# Nanobody variants against a cyanobacterial PIN domain

How can a binder cover exposed nonpolar side chains while accommodating the charges around them? This site on a PIN domain-containing protein from Cyanobacteriota poses that problem: a helix bearing phenylalanine, valine and alanine lies among many acidic residues and a few basic ones.

Target sequence: MKIPNSPIILDACCILNFYASDHFLEILLAINAQFYVTLVVQEKELQKLQKQKNNDNQEMNVLEIAIAQELLKVVDFESEEEAELFVNYAFQIDDGEAASCAIAVSRGWAIATDDRRAISFIKSEELSLEILSTLDLIKYWSEAANLDSLELREVLEVIRVEGRYVPHKSHPLHSWWETAINIS

Starting nanobody: EVQLVESGGGLVQAGGSLRLFCAASGFTFSDYGMSWLRQAPGKRREWVALIRINGLTFYADSVKDRFTISRDNAKNTVSLQMNSLKPEDTAIYFCARLTSDDDDDYSPVGLYWGQGTQVTVSS

Predicted complex (target, then binder):
Amino acid sequence: MKIPNSPIILDACCILNFYASDHFLEILLAINAQFYVTLVVQEKELQKLQKQKNNDNQEMNVLEIAIAQELLKVVDFESEEEAELFVNYAFQIDDGEAASCAIAVSRGWAIATDDRRAISFIKSEELSLEILSTLDLIKYWSEAANLDSLELREVLEVIRVEGRYVPHKSHPLHSWWETAINIS
Amino acid sequence: EVQLVESGGGLVQAGGSLRLFCAASGFTFSDYGMSWLRQAPGKRREWVALIRINGLTFYADSVKDRFTISRDNAKNTVSLQMNSLKPEDTAIYFCARLTSDDDDDYSPVGLYWGQGTQVTVSS
């Protein structure tokens, strides 16, 4: 699998699964691409990951570290064209995915998403977006990091349980997932 | 229970002005971005203006510098000031709420919009 030469916008599901895996920073570092999340997704989906600042011993969580180190950058609309795309897409898909698509289309970036409605919308509207999945990025990282079969199974099992993620049978990596997660 | 009610439309001469209003209810208004869209006869609905929860505004090129979107969170209203109106601005104008928010409420996908208000600009 080839990583795009462009920036990649991660949807909430990708970020949450990477977070749940306990390998969030490792995955972002292993992939030679700049990752972004939209302000819409950050405000809508990711706020609950941030801890209250009332605790004197509060540490930055791994998402906050990724943002502080610019491994993951927050991006918002920079033009009326992007806002127009966003509103038009929001007729068909939720606003987090609509914002990600609007920016990706406007700037020629790739999008990482597992949402079947969003993927179907991108294809039916012929948006010419390069689409990656959570499993595309996990598989790439696992190979780059030389994870053995038991290490990979453990990562996928955590994502399955804690991220509540199971690929649909039509997913291109469904066979890969089934083999990897069922290692005895 | 989400309701958006547009008003302020009517017949106006080219070059004139109108102000549209949208009264919102059934949700925490200040937590949502709001938009105006319009639909001319026989055409697809098109975006006109957007105001974010942080107050940033965006406009379609066709209305930029002529239209102004604003919101009043205390009154749960969004408005559209339309100046220098042209016959091509003739349309039904719809107020829309963006579907997502960052709270625990699980809203349906897509935009919520009202019944619309007719704007007719005569030449």

All effects on binding are predictions made by evaluating computer-built structures, and neither the structures nor the outcomes are measured. Numbering runs sequentially along each chain, not by an antibody scheme, and residues belong to the nanobody unless assigned to the target. Each design is compared with its parent, the best design so far. The first parent has no reliable modelled placement on the target.

## G33E

What happens when Gly33, in the CDR1 loop, becomes glutamate?

Result: Predicted affinity increases greatly, and this design becomes the parent. The nanobody now adopts a defined pose, with Glu33 against target Phe86. The side chain plausibly supplies packing that glycine cannot, with a charged tip suited to the polar surroundings.

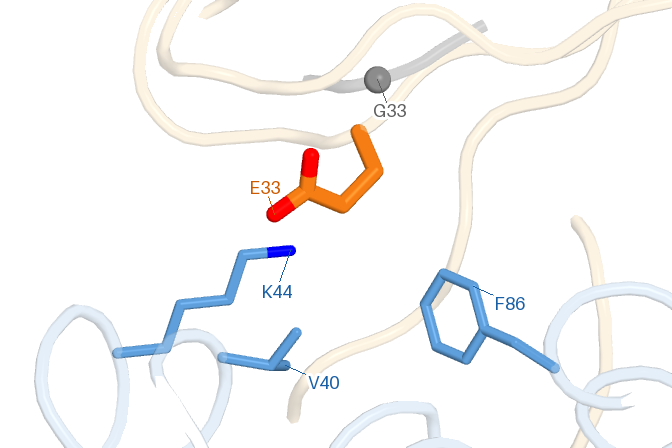
G33E near target Val40, Lys44 and Phe86, with the old side chain gray, the new one orange and target residues blue. Throughout, dashed lines are the polar contacts of just the one model drawn; a bond that most other predictions lack is treated as absent in the text.

## D105G

What does removing the side chain of Asp105 in CDR3 do?

Result: The change is predicted to be neutral, so the parent stays. Aspartate and glycine both only graze target Arg117, suggesting that the carboxylate contributes little. Val109 loses its contact with target Ile93 at no evident cost.

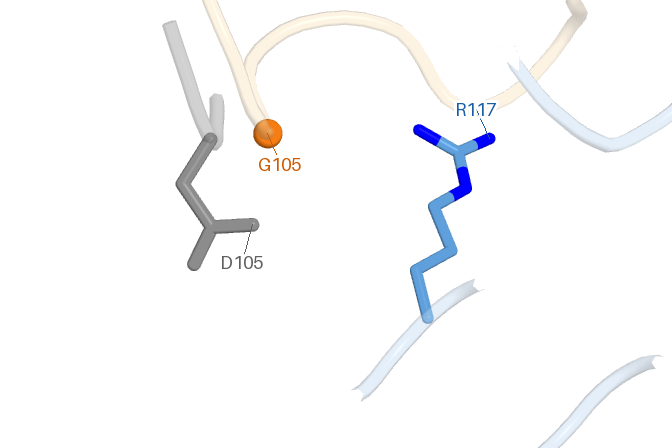
D105G beside target Arg117.

## R52T, S100D and S107G

How does R52T in CDR2 fare alongside S100D and S107G in CDR3?

Result: Predicted affinity is much lower, and no dependable pose emerges. In the parent, Arg52 forms a salt bridge with target Asp76 and rests on target Phe77, while the serines make little or no contact. Losing arginine is the likeliest cause, though this design cannot separate the changes.

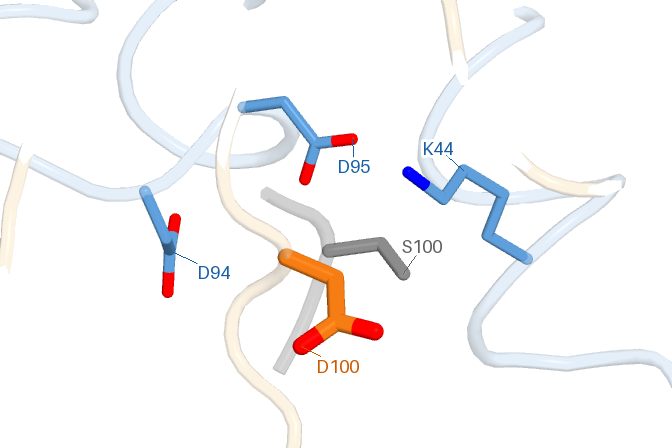
S100D with target Lys44, Asp94 and Asp95.

## L98K

What follows from putting lysine in place of Leu98 in CDR3?

Result: The change is predicted to be strongly deleterious. Leucine lies against target Phe86 and Ala90, whereas the lysine variant has no clear placement. Burying a charge on this nonpolar patch is probably costly.

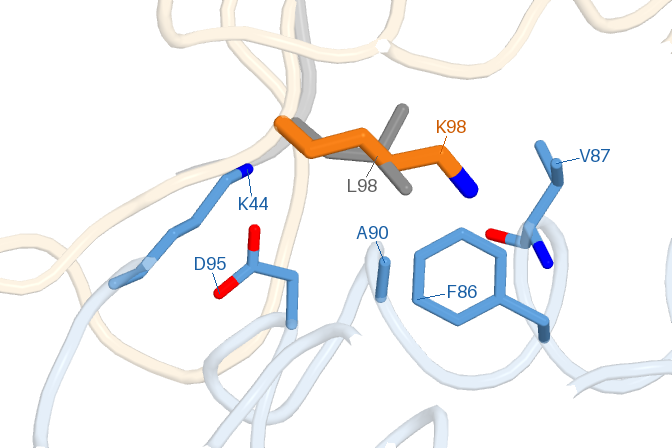
L98K overlaid on the parent's pose, near target Phe86, Val87 and Ala90.

## E33I

How does isoleucine compare with Glu33 in CDR1?

Result: Predicted affinity decreases sharply. Glutamate contacts target Phe86, yet its more hydrophobic replacement leaves the pose uncertain. Nonpolar bulk alone seems insufficient here.

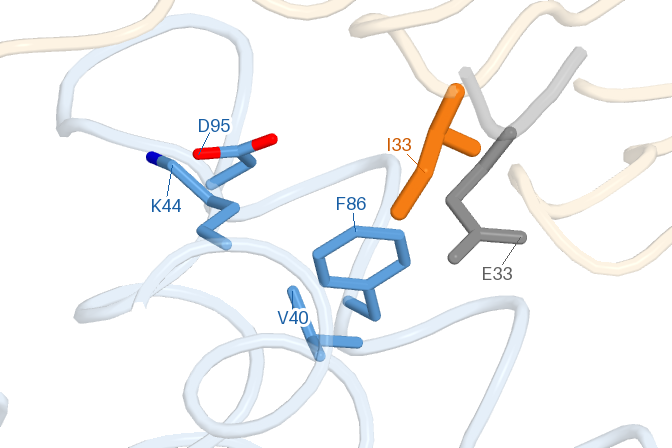
E33I among target Val40, Lys44, Phe86 and Asp95.

## L98K, T99G and S100R

What if three consecutive CDR3 residues become lysine, glycine and arginine?

Result: Predicted affinity is far lower, with no convincing pose. Besides the packing of Leu98, the parent has Thr99 against target Asp94 and in a backbone hydrogen bond with target Asp95; Ser100 is peripheral. Glycine may loosen that backbone, but L98K alone already produces a large loss.

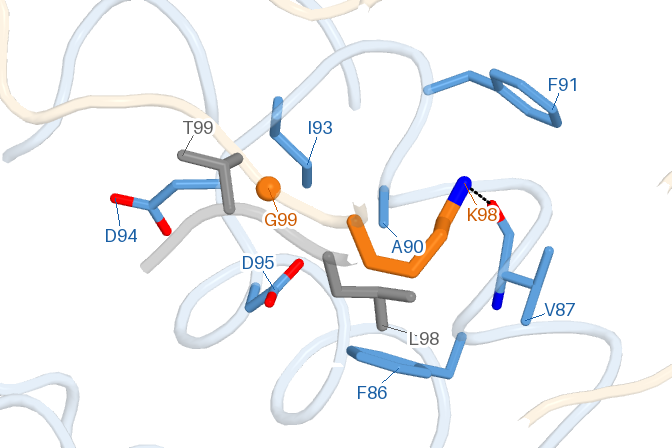
L98K and T99G with target Phe86, Ala90, Asp94 and Asp95.

## Y32I, D102E and S107P

What is the effect of Y32I in CDR1 combined with D102E and S107P in CDR3?

Result: The combination is predicted to be beneficial, and all three changes carry forward. The contacts do not explain why. Position 32 still brushes target Lys44, position 102 remains near the like charge of target Asp94, and position 107 makes no consistent contact. Arg45 even loses its packing on target Phe91.

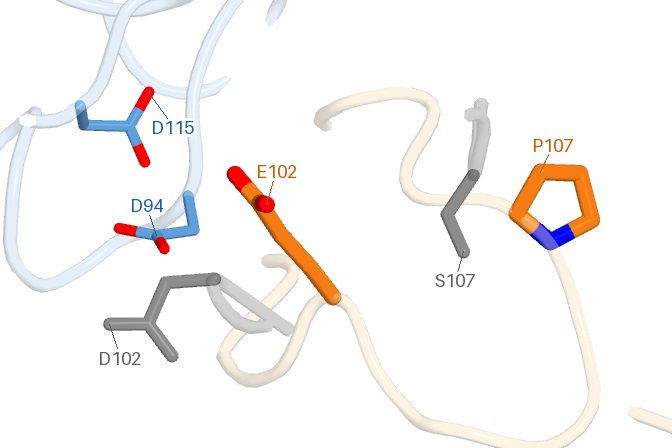
D102E and S107P with target Asp94 and Asp115, the old binder superimposed on the new pose.

## R52F

How does an aromatic ring fare in place of Arg52 in CDR2?

Result: Predicted affinity decreases greatly, and the placement becomes unreliable. Phenylalanine could in principle pack against target Phe77, but cannot replace the salt bridge to target Asp76. Like the design containing R52T, this suggests that the positive charge matters.

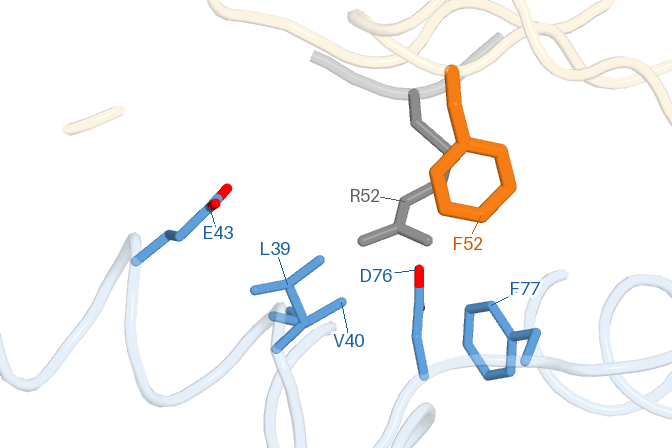
R52F near target Glu43, Asp76 and Phe77.

## S35F, L56F and G110V

What happens with a larger residue in each CDR, through S35F, L56F and G110V?

Result: The set is predicted to be highly deleterious. In the parent, Ser35 lightly touches target Val87, Leu56 skims target Asp76, and Gly110 skims target Ala90, Phe91 and Ile93. The variant has no settled pose. Crowding is plausible, but no single change can be blamed.

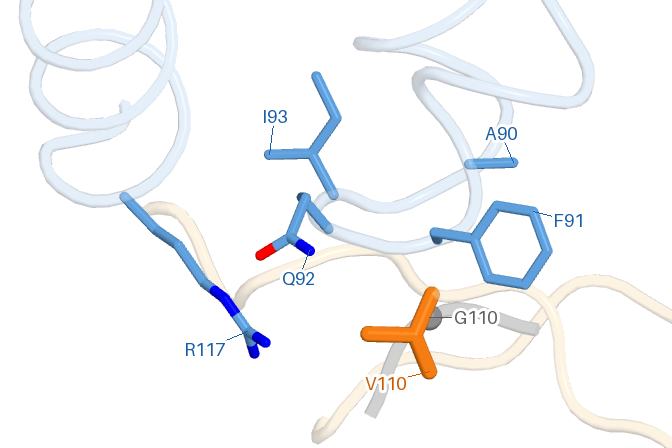
G110V placed on the parent's pose, beside target Ala90, Phe91 and Ile93.

## L50F, F58N and L111F

How do L50F and F58N in CDR2 combine with L111F in CDR3?

Result: Predicted affinity is much lower, and the pose is undefined. All three original residues pack at the interface: Leu50 on target Phe86 and Val87, Phe58 on target Phe77, Ser79 and Ala83, and Leu111 on target Ala90 and Phe91. Reshaping them together probably spoils a close fit.

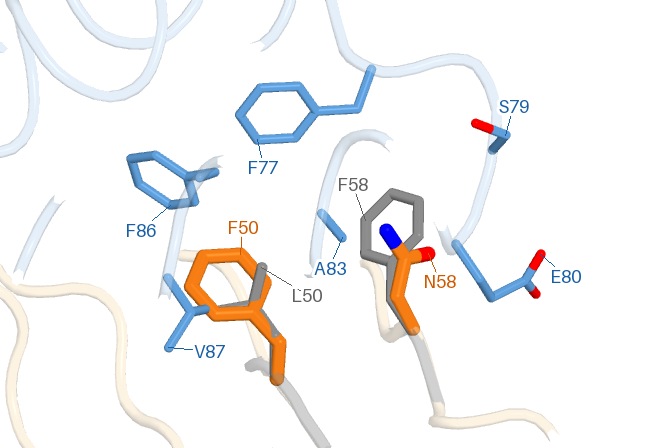
L50F and F58N overlaid on the parent's pose, with target Phe77, Ala83, Phe86 and Val87.

## I32Y

What if position 32 in CDR1 returns to tyrosine?

Result: Predicted affinity decreases, so Ile32 stays. This isolates one of the three changes adopted together and shows that isoleucine is favored in this background. Both residues only graze target Lys44, leaving the reason unclear.

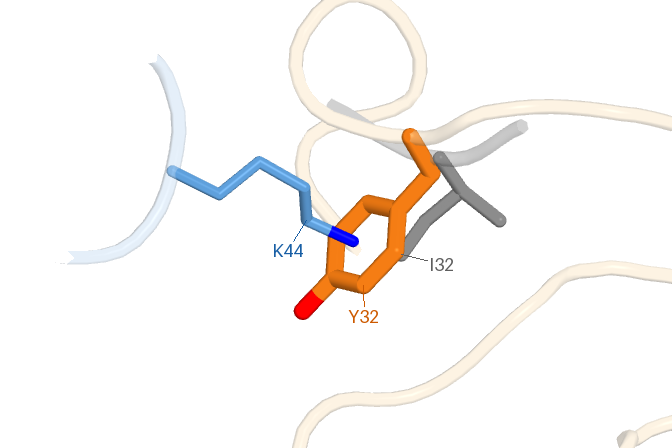
I32Y next to target Lys44.

## E33V

How does valine fare at position 33 in the current parent?

Result: The change is predicted to be strongly deleterious. In this parent, Glu33 packs against target Lys44 and Phe86 and forms a salt bridge with that lysine. Valine, like isoleucine, gives no reliable pose, suggesting a need for glutamate's charge or unbranched reach.

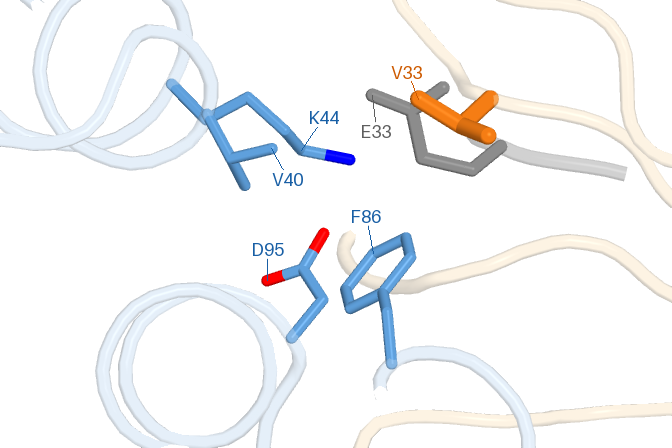
E33V with target Val40, Lys44, Phe86 and Asp95.

## E102H

What does histidine do in place of Glu102 in CDR3?

Result: Predicted affinity is essentially unchanged, and the parent is kept. Glutamate sits near the like charge of target Asp94, while histidine makes no lasting contact, so any repulsion seems minor. New contacts from Tyr59 to target Glu80 and Tyr106 to target Arg117 bring no net gain.

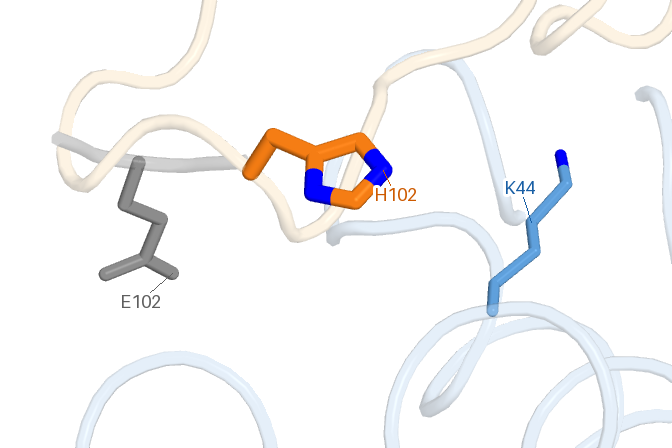
E102H with target Lys44, the old binder superimposed on the new pose.

## F58L

How does leucine compare with Phe58 in CDR2?

Result: Predicted affinity is far lower. The ring spans target Phe77, Ser79 and Ala83, and with leucine no trustworthy placement remains. Since both side chains are hydrophobic, the ring's size and flat shape probably matter.

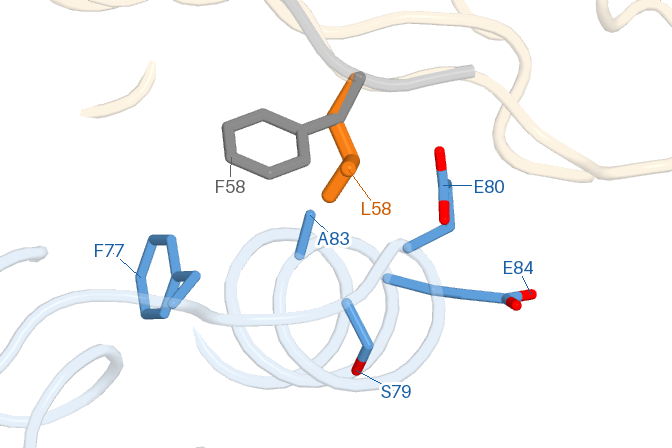
F58L laid over the parent's pose, near target Phe77, Ser79 and Ala83.

## S100T

What does an extra methyl group do at Ser100 in CDR3?

Result: The change is predicted to be neutral and is not retained. Serine skims target Lys44, Asp94 and Asp95, whereas threonine packs against the last of these. Arg45 also regains target Phe91, and Glu102 pairs with target Lys48. More contacts need not mean higher predicted affinity.

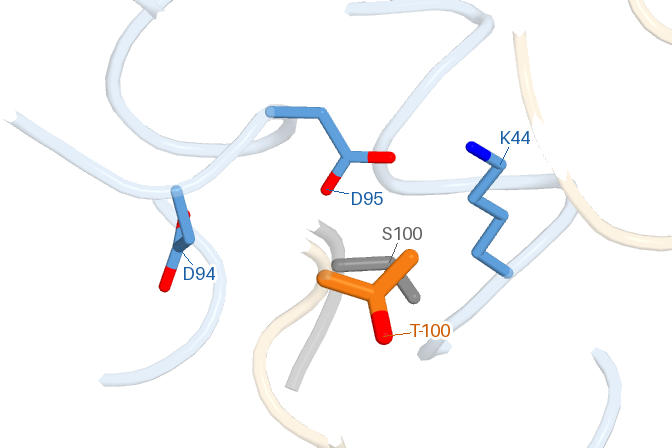
S100T beside target Lys44, Asp94 and Asp95.

## L56R

What happens when Leu56 in CDR2 becomes arginine?

Result: Predicted affinity increases, and the change is kept. Leucine hardly reaches target Asp76, but arginine forms a salt bridge with it and a hydrogen bond to the backbone of target Phe77. These likely explain the gain, perhaps helped by new contacts from Arg52 to target Glu43, Tyr59 to target Glu80 and Tyr112 to target Phe91.

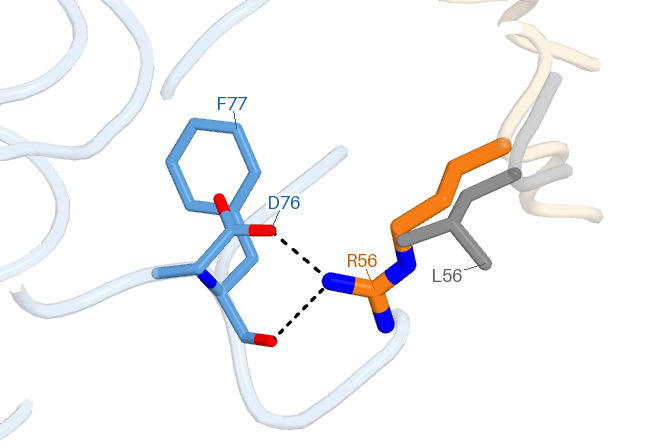
L56R with target Asp76 and Phe77.

## G33E, Y32I, L56R, D102E and S107P together

The best design overall carries these five changes, and its predicted affinity is far higher than that of the start.

Final sequence: EVQLVESGGGLVQAGGSLRLFCAASGFTFSDIEMSWLRQAPGKRREWVALIRINGRTFYADSVKDRFTISRDNAKNTVSLQMNSLKPEDTAIYFCARLTSDEDDDYPPVGLYWGQGTQVTVSS

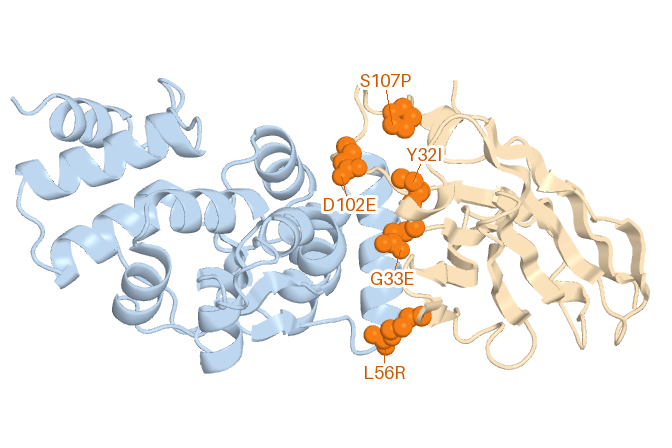
The final complex, with the target pale blue, the binder pale orange and side chains that differ from the start as orange spheres.

## What this target wants

The predictions favor a closely fitted nonpolar center. Leu50 and Leu98 cover target Phe86 and Val87, and aromatic Phe58 meets target Phe77 and Ala83. Framework residues Leu37, Trp47 and Trp113 extend the modelled packing, although no design varies them. Thr99 adds backbone hydrogen bonds to target Ala90 and Asp95.

Around that center, they favor long side chains of complementary charge: Glu33 for target Lys44, Arg52 for target Glu43 and Asp76, and Arg56 for target Asp76. Isoleucine is preferred to tyrosine at position 32, while positions 100, 102 and 105 tolerate the single changes tried.

They disfavor lysine at 98, branched nonpolar residues at 33, and loss of the charge at 52 or the ring at 58. Enlarging several interface residues at once also fares poorly, though the individual effects remain unresolved.